Student: The target is carbon monoxide dehydrogenase subunit G from Micrococcales, and the binder is a three-helix minibinder.
Target sequence: MKLRHVHEVDASVEEMDAAFTDVRRVGRAFPGAEVDSVDGDDFTGRLTTRMGPFTLTYEGEGRMTEADPEHHVAALEAAGGERRGFGRASMAARVRLTALGASRTRVELDTTLEVMGSPVDLGGGIAQRVSEPLVARFVRTLAGEPGAAEEGELDVARSVVSGLLAPAGRSLGRWLRR
Starting binder, our first reference: SKVEEELAEEVKEVKEIYKEAEEKYKKRNPKAFEQIEELYKAYLATYKKYKETGDKVDMVVAILLARMIKYMYKAGQ

Folding the sequences together gives this model.
């Protein structure tokens, strides 16, 4: 599925170029993510999320596929499986940065996400809605903005409820009947 | 309600899948069965909790667990 996010941050485009090409910094900014090793453009890591009584830990590897601060582009690919066998996921993400001023940048993120063996195929519109606050928080954290957050594990079920409840009721019922 | 009727139908479907997993996997693929059994126990507990509380978070957890069980069953084949 394809996701698109647009956000503006109080940082220079040069600061954001440096941030998005630093995979350890990217990992620290994303809720529940950890980078375990980096070897050139290649990295390994984990993503931990909560789903009801389960803690799901995806383990895998990835690669920085673009790192072009002159053109304000960075991209990566990653794939992994859940530690206990409860599914696999893969993604490709590409960011474009546009200077809006000396200390303000527009961040445009395009993501292709494939989830295999995980039942959380929310449909593109619902997945976009659920991911909006997560990506906003990630980008603000990466930019160093105050109050961007103290993060623990993601909570999948709470995120789905939040994404479906506006507008209330009808969206949840439609999703259930799928 | 309509949502409650759909969830009750899902419970029947998940119970049937669990019985089939026991028959097909318990001896031949015990790891796959163990994973399905763990999800199934959590599913029943979460569904019961939803019936008692009406908490929409518990409803969503139950739905997601049911989807995981269905996938894990297909993957074990």
């Amino acid at each position: 599925m394809k996701l698109r996010h647009v956000h503006e941050v109080d940082a220079s485009v040069e600061e954001m170029d440096a941030a998005f090409t630093d995979v350890r910094r990217v990992g620290r900014a994303f809720p529940g993510a950890e980078v375990d090793s980096v070897d050139g453009d290649d990295f390994t890591g984990r993503l931990t999320t909560r789903m009801g009584p389960f803690t799901l830990t995806y383990e895998g590897e990835g690669r920085m596929t673009e790192a072009d601060p002159e053109h304000h582009v960075a991209a990566l690919e990653a794939a992994g499986g859940e530690r206990r066998g409860f599914g696999r996921a893969s993604m490709a993400a590409r960011v474009r940065l546009t200077a809006l001023g000396a200390s303000r940048t527009r961040v445009e993120l395009d993501t292709t996400l494939e989830v295999m063996g995980s039942p959380v195929d929310l449909g593109g519109g619902i997945a976009q809605r659920v991911s909006e606050p997560l990506v906003a928080r990630f980008v603000r954290t990466l930019a160093g903005e105050p109050g961007a957050a103290e993060e623990g594990e993601l909570d999948v079920a709470r995120s789905v409820v939040s994404g479906l409840l506006a507008p209330a009721g009808r969206s949840l019922g439609r999703w259930l009947r799928r | 309600s309509k949502v409650e009727e759909e969830l009750a139908e899902e419970v029947k479907e998940v119970k049937e899948i669990y019985k089939e997993a026991e028959e097909k996997y318990k001896k031949r693929n015990p790891k796959a069965f163990e994973q399905i059994e763990e999800l199934y126990k959590a599913y029943l507990a979460t569904y019961k909790k939803y019936k008692e509380t009406g908490d929409k978070v518990d409803m969503v957890v139950a739905i997601l667990l049911a989807r995981m069980i269905k996938y894990m069953y297909k993957a074990g084949q």
All structures and binding outcomes here are computed estimates, and none has been measured. The first variant combines K2R, Q35R and R67M. On helix 1, K2 only grazes the target's R177. On helix 2, Q35 touches target F86, and its side chain hydrogen-bonds to the backbone of R84. On helix 3, R67 does the same to the backbone of W175, near the target's like-charged R178. What happens?

Tutor: The set is predicted to be harmless, with no real change, so the reference stays. R2 now sits near R177 with the same charge, R35 rests on target R84 and F86, and M67 reaches L122. For R67M, losing a hydrogen bond may offset relief from R178's like charge.

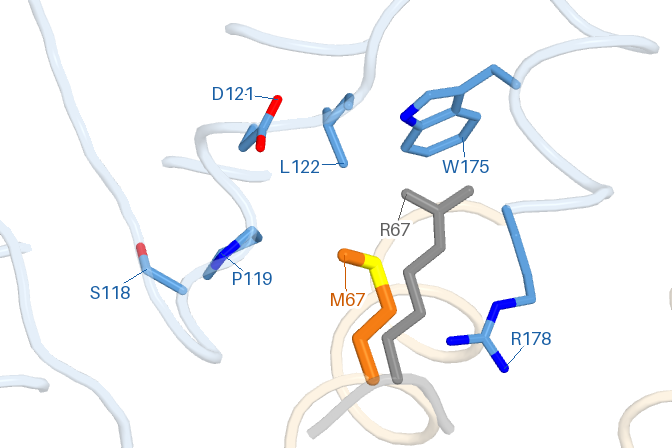
Close-up of R67M, with the old side chain gray, the new one orange and target residues, including P119, L122 and W175, blue. In every panel, a dashed line is a polar contact in that particular model; the description keeps to bonds found in a majority of the models.

Student: Next come E6Y on helix 1 and K56L on helix 3. E6 lies against target R177, while K56 makes only marginal contact with V161 and L165.

Tutor: Together they are a predicted gain, and this variant becomes the reference. Y6 settles against target L176, and L56 makes full contact with V161 and L165. Leucine probably suits that nonpolar pair better than a charged lysine does, but the two substitutions were not separated.

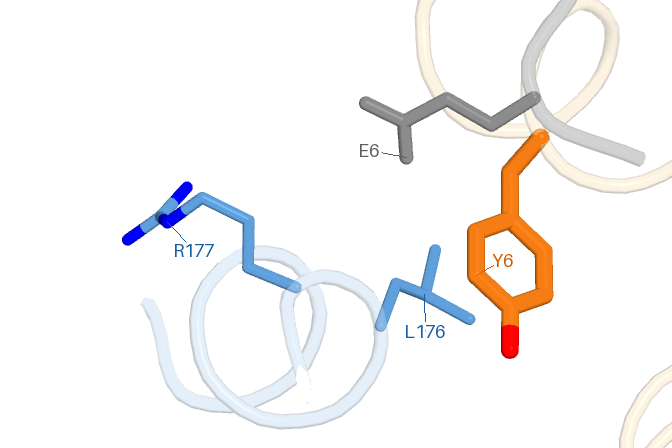
Close-up of E6Y beside target residues L176 and R177.

Student: Now Q35R, A45E and Y71W. Q35 has the contacts described before, A45 on helix 2 has no steady contact, and Y71 on helix 3 touches target F86, G87 and M116.

Tutor: The score hardly moves, so the reference is unchanged. R35 keeps the hydrogen bond to the backbone of R84 and adds G85. E45 still finds no steady partner. W71 trades F86 and G87 for G117 while holding M116, so one aromatic ring seems able to stand in for another here.

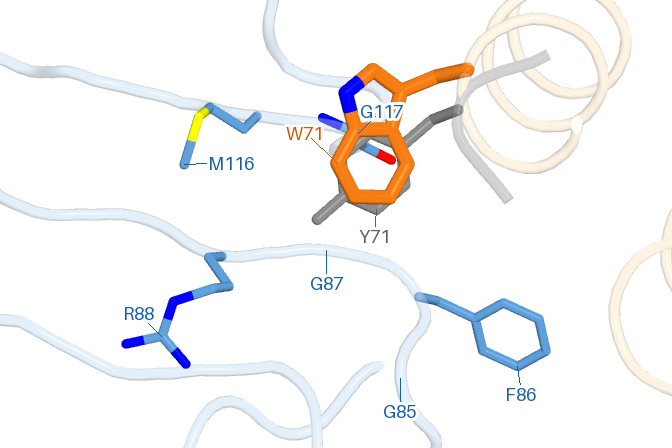
Close-up of Y71W near target residues F86, G87, M116 and G117.

Student: The following variant has E38D, A45E and V61A. E38, on helix 2, touches target F54 and forms a salt bridge with R84. A45 is still without a partner, and V61, on helix 3, sits on G52.

Tutor: This variant ranks better and becomes the reference, even though D38 is left with only slight contact to F54 and R84. E45 now meets target P53. A61 touches its surroundings lightly, while neighboring V57 gains A157 and L64 gains V120 and V156. A smaller residue at 61 may let helix 3 sit closer, though the gain belongs to the set.

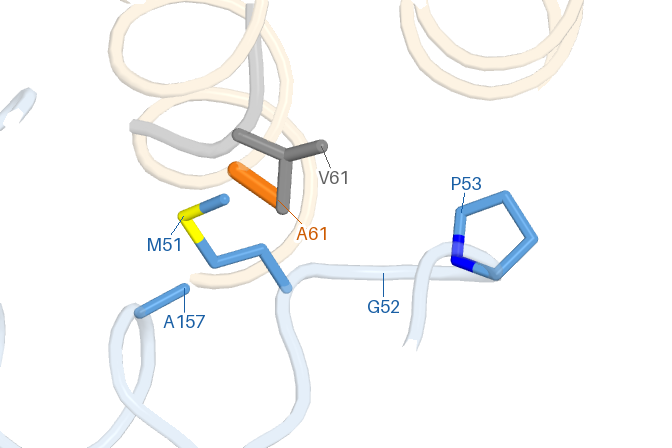
Close-up of V61A near target residues M51, G52, P53 and A157.

Student: What about Q35R alone? Q35 still touches target F86 and hydrogen-bonds to the backbone of R84.

Tutor: By itself it is computed to be neutral, and the reference stands. R35 keeps both contacts and adds G85. The extra reach may be offset by placing a positive charge near target R84.

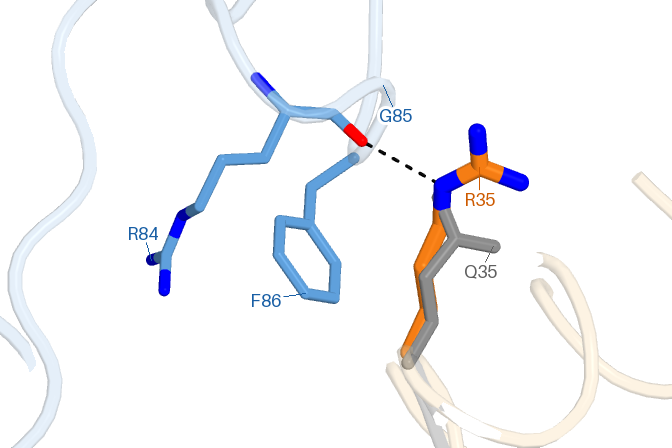
Close-up of Q35R near target residues R84, G85 and F86.

Student: Then E45W with V60F. E45 rests on target P53. V60, on helix 3, is surrounded by A157, V160, V161 and W175.

Tutor: That pair is predicted to be very harmful, so it is dropped. W45 keeps P53, but the binder shifts, and F60 ends up against target I126, A127 and V130. Y6 loses L176, and L56 loses V161. Phenylalanine is probably too large for valine's site, although E45W could share the blame.

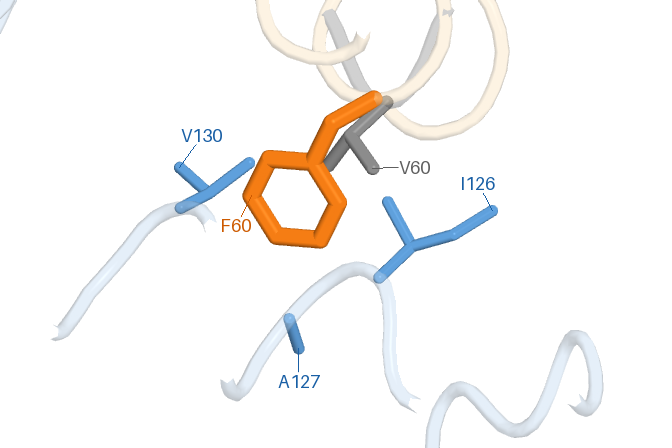
V60F, with the old binder laid onto the new pose and target residues I126, A127 and V130 shown.

Student: A61I is tried alone. A61 only lightly touches target M51, G52 and A157.

Tutor: It is far inferior by the score, and A61 stays. I61 does make firmer contact with G52 and A157, but E45 loses P53, V57 loses A157 and L64 loses V120. The larger side chain likely takes up room that its neighbors need.

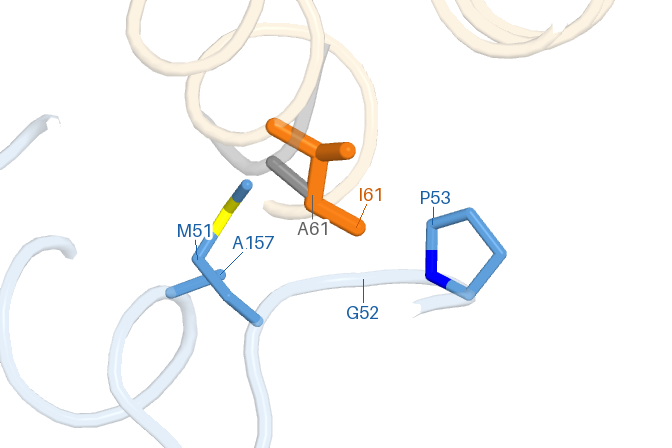
Close-up of A61I near target residues M51, G52, P53 and A157.

Student: Suppose position 61 becomes leucine, in a variant with Q35Y, M59I and A61L. Q35 and A61 have the contacts already given, and M59, on helix 3, touches target L172.

Tutor: This is a large predicted loss, so the reference holds. Y35 touches R84 and F86 without the hydrogen bond, and I59 barely reaches L172. L61 packs against M51, G52 and A157, yet the same three neighboring contacts vanish as with isoleucine. Bulk at 61 is again a plausible cause, but not an isolated one.

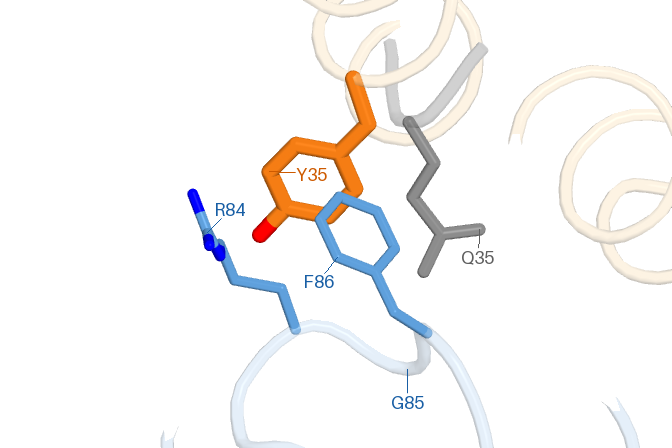
Close-up of Q35Y near target residues R84, G85 and F86.

Student: And valine there, with D38E and V57M? D38 has slight contact with target F54 and R84, V57 on helix 3 touches A157 and R158, and A61 is as before.

Tutor: The trio ranks much worse and is not kept. E38 gains F54, M57 keeps only A157, and V61 sits on M51. The pose moves, costing Y6 its contact with L176, E45 its contact with P53 and L56 its contact with V161. Extra size at 57 and 61 may be responsible, but the variant cannot say which matters more.

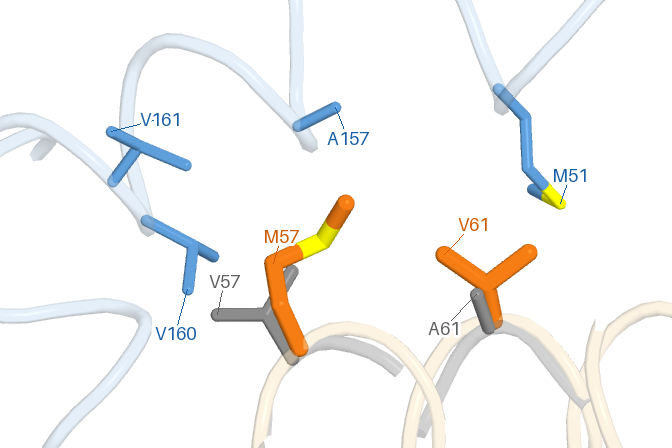
V57M and A61V, with the old binder laid onto the new pose and target residues M51, A157, V160 and V161 shown.

Student: L39Y and A42R both fall on helix 2. L39 covers target F54 and F86, and A42 also touches F54.

Tutor: The pair is computed to be strongly unfavorable, so both originals remain. The model finds no placement it trusts, which leaves no new contacts to read. A large, charged arginine replacing a small alanine beside a phenylalanine is a likely problem, but L39Y may contribute.

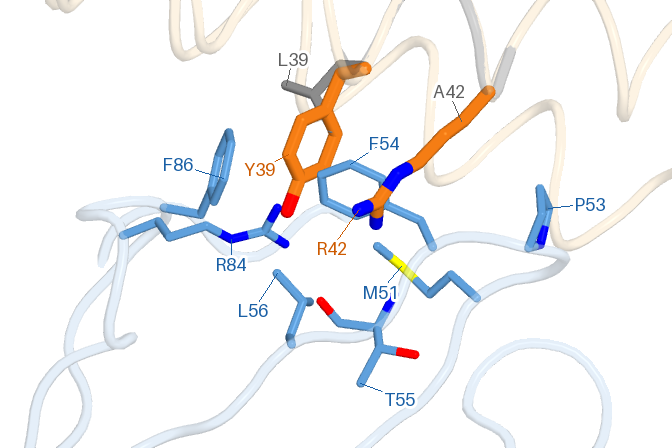
L39Y and A42R laid onto the earlier design's pose, with target residues including F54, R84 and F86.

Student: Now A42L, T46E and R67Y. A42 touches target F54, and T46 on helix 2 just reaches P53. R67 touches P119 and W175, and hydrogen-bonds to the backbone of W175.

Tutor: Again the predicted loss is large, and the reference survives. With no reliable placement, new contacts can't be described. Leucine is nonpolar, so if A42L contributes, size rather than charge would be the issue. The other two substitutions remain equally open suspects.

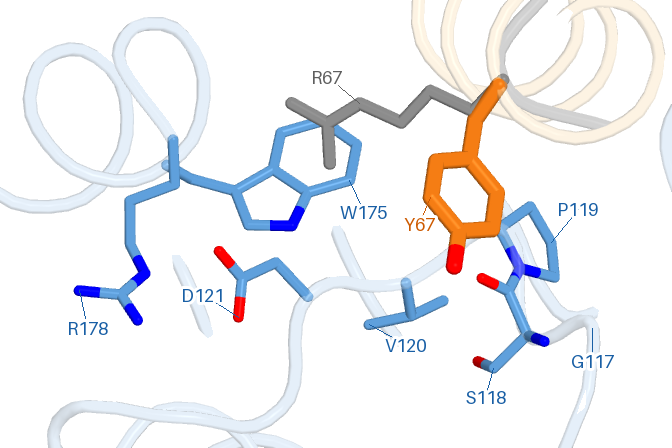
R67Y laid onto the earlier design's pose, with target residues including P119, W175 and R178.

Student: D38E returns, this time with M68S. D38 still has only slight contact with target F54 and R84. M68, on helix 3, touches M51, L56, F86 and P119.

Tutor: The variant ranks worse, though not drastically, and is set aside. E38 regains both F54 and a salt bridge with R84, while S68 keeps only P119. L64 also loses P119, V120 and A157. A small, polar serine probably cannot replace methionine's broad nonpolar contact, and the salt bridge does not make up the difference.

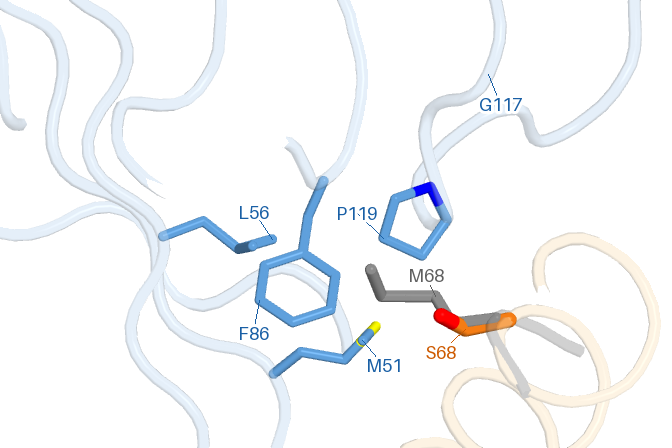
Close-up of M68S near target residues M51, L56, F86, G117 and P119.

Student: Next, A42Y, L64H and Y71F. A42 touches target F54. L64, on helix 3, meets M51, P119, V120, V156, A157 and W175. Y71 touches G117.

Tutor: These three are predicted to be very harmful together, so none is adopted. Y42 stays on F54 and F71 finds M116, but H64 keeps only M51 and P119. The pose shifts, and E45 loses P53. Histidine is more polar than leucine and may suit this nonpolar pocket poorly, although the added bulk at 42 is another candidate.

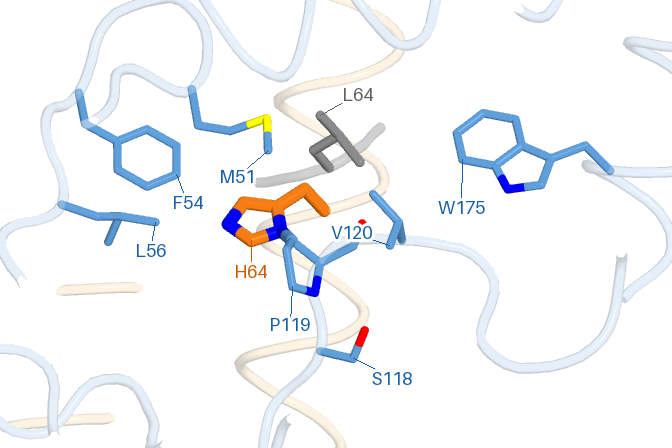
Close-up of L64H near target residues including M51, P119, V120 and W175.

Student: M59A stands alone. M59 touches target L172.

Tutor: It is predicted to be helpful, and A59 enters the reference. Alanine has no steady target contact of its own. Instead, L56 now reaches L172, and R67 adds a side-chain hydrogen bond to the backbone of P119. Trimming M59 may free L172 for L56, but the contacts only partly explain the gain.

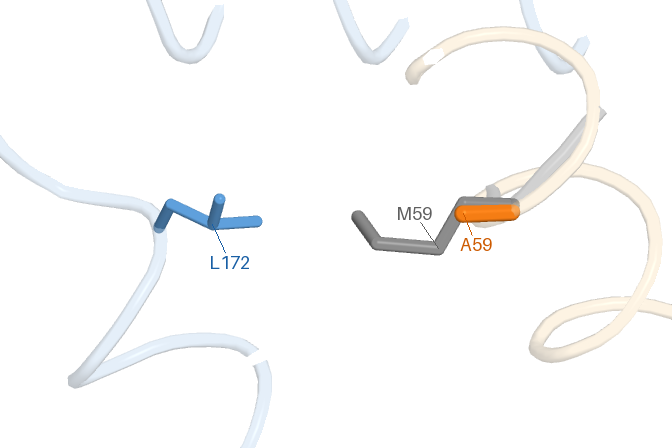
Close-up of M59A beside target residue L172.

Student: L65S is another single substitution. L65, on helix 3, packs against target M51 and F54.

Tutor: The predicted loss is large, so L65 is retained. S65 scarcely meets M51 and no longer holds F54. The pose shifts, Y6 moves from L176 to L122, and Q35 gives up its hydrogen bond to the backbone of R84. Serine is likely too small and polar for this greasy spot.

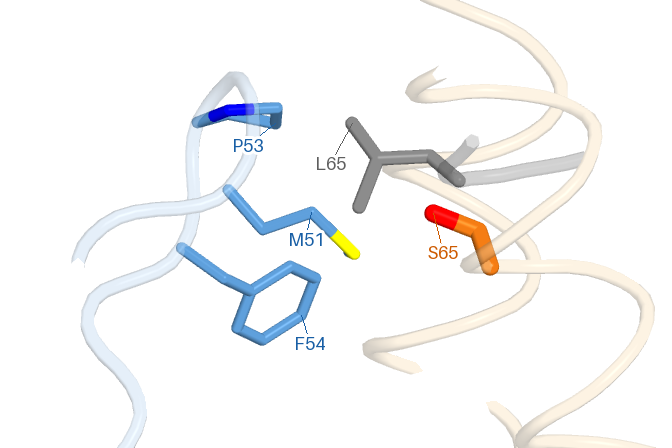
Close-up of L65S near target residues M51, P53 and F54.

Student: Would a large side chain do better there? L65W starts from the same contacts with M51 and F54.

Tutor: No, it is far inferior by the score, and leucine stays. W65 actually gains contacts: it keeps M51 and F54, adds L56 and hydrogen-bonds to the backbone of M51. But L39 loses F54, L56 loses L172 and L64 loses V120. Tryptophan is probably too big, displacing neighbors that matter more than its own contacts.

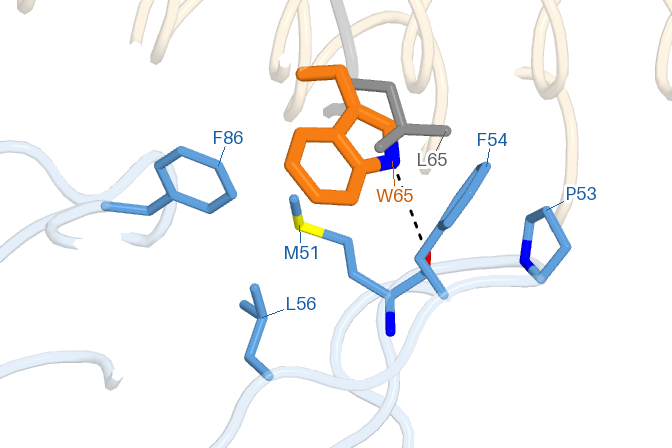
Close-up of L65W near target residues M51, P53, F54, L56 and F86.

Student: Then E45D, M68S and M72Q. E45 touches target P53, M68 has its four contacts, and M72 near the end of helix 3 lies on F86.

Tutor: Jointly they are a large predicted loss, and the reference is unchanged. D45 finds no steady contact. S68 and Q72 hydrogen-bond to the backbones of F86 and G85, and Q72 still touches F86. Those polar contacts probably don't repay the lost nonpolar surface, though the shares of blame are unknown.

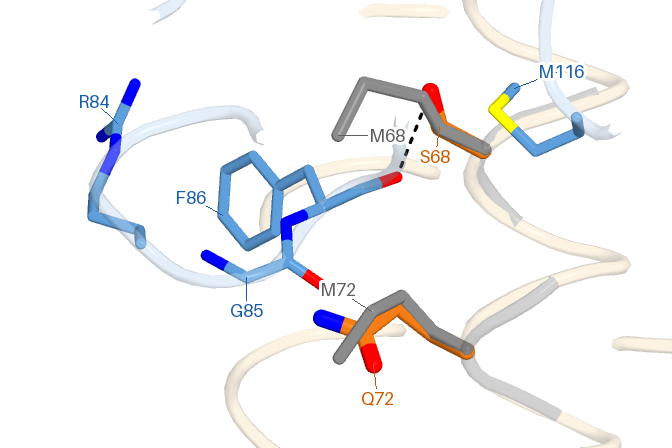
M68S and M72Q, with the old binder laid onto the new pose and target residues R84, G85, F86 and M116 shown.

Student: Which design is left as the best?

Tutor: The variant that added M59A. It carries E6Y, E38D, A45E, K56L, M59A and V61A, and is predicted to rank far better than the start.
Final binder: SKVEEYLAEEVKEVKEIYKEAEEKYKKRNPKAFEQIEDLYKAYLETYKKYKETGDLVDAVAAILLARMIKYMYKAGQ

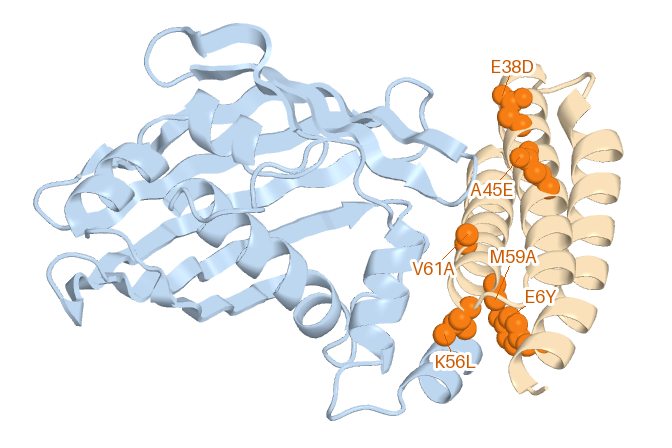
The whole final complex, with the target pale blue, the binder pale orange and the side chains that differ from the start as orange spheres.

Student: So what does this target want from a binder?

Tutor: The predictions favor a nonpolar helix 3 whose side chains are sized to fit. The clearest case is position 65, where leucine covers target M51 and F54, and both serine and tryptophan fail alone. Position 61 favors alanine: isoleucine fails alone, and leucine and valine fail in sets. Alanine at 59 also helps by itself.

Other lessons are less certain because substitutions came together. Keep V60 and L64 in the nonpolar pocket around A157 and W175, M68 over M51, L56, F86 and P119, and L56 beside V161, L165 and L172. On helix 2, keep L39 on F54 and F86, and a small residue at 42, since arginine, leucine and tyrosine there all appear in failed sets. Y6 against L176 and E45 against P53 came in with gains.

Position 35 is tolerant: glutamine and arginine score alike, and both can hydrogen-bond to the backbone of R84. Above all, avoid judging a substitution by its own new contacts. I61 and W65 both gained some, yet their neighbors lost others and the predicted binding fell sharply.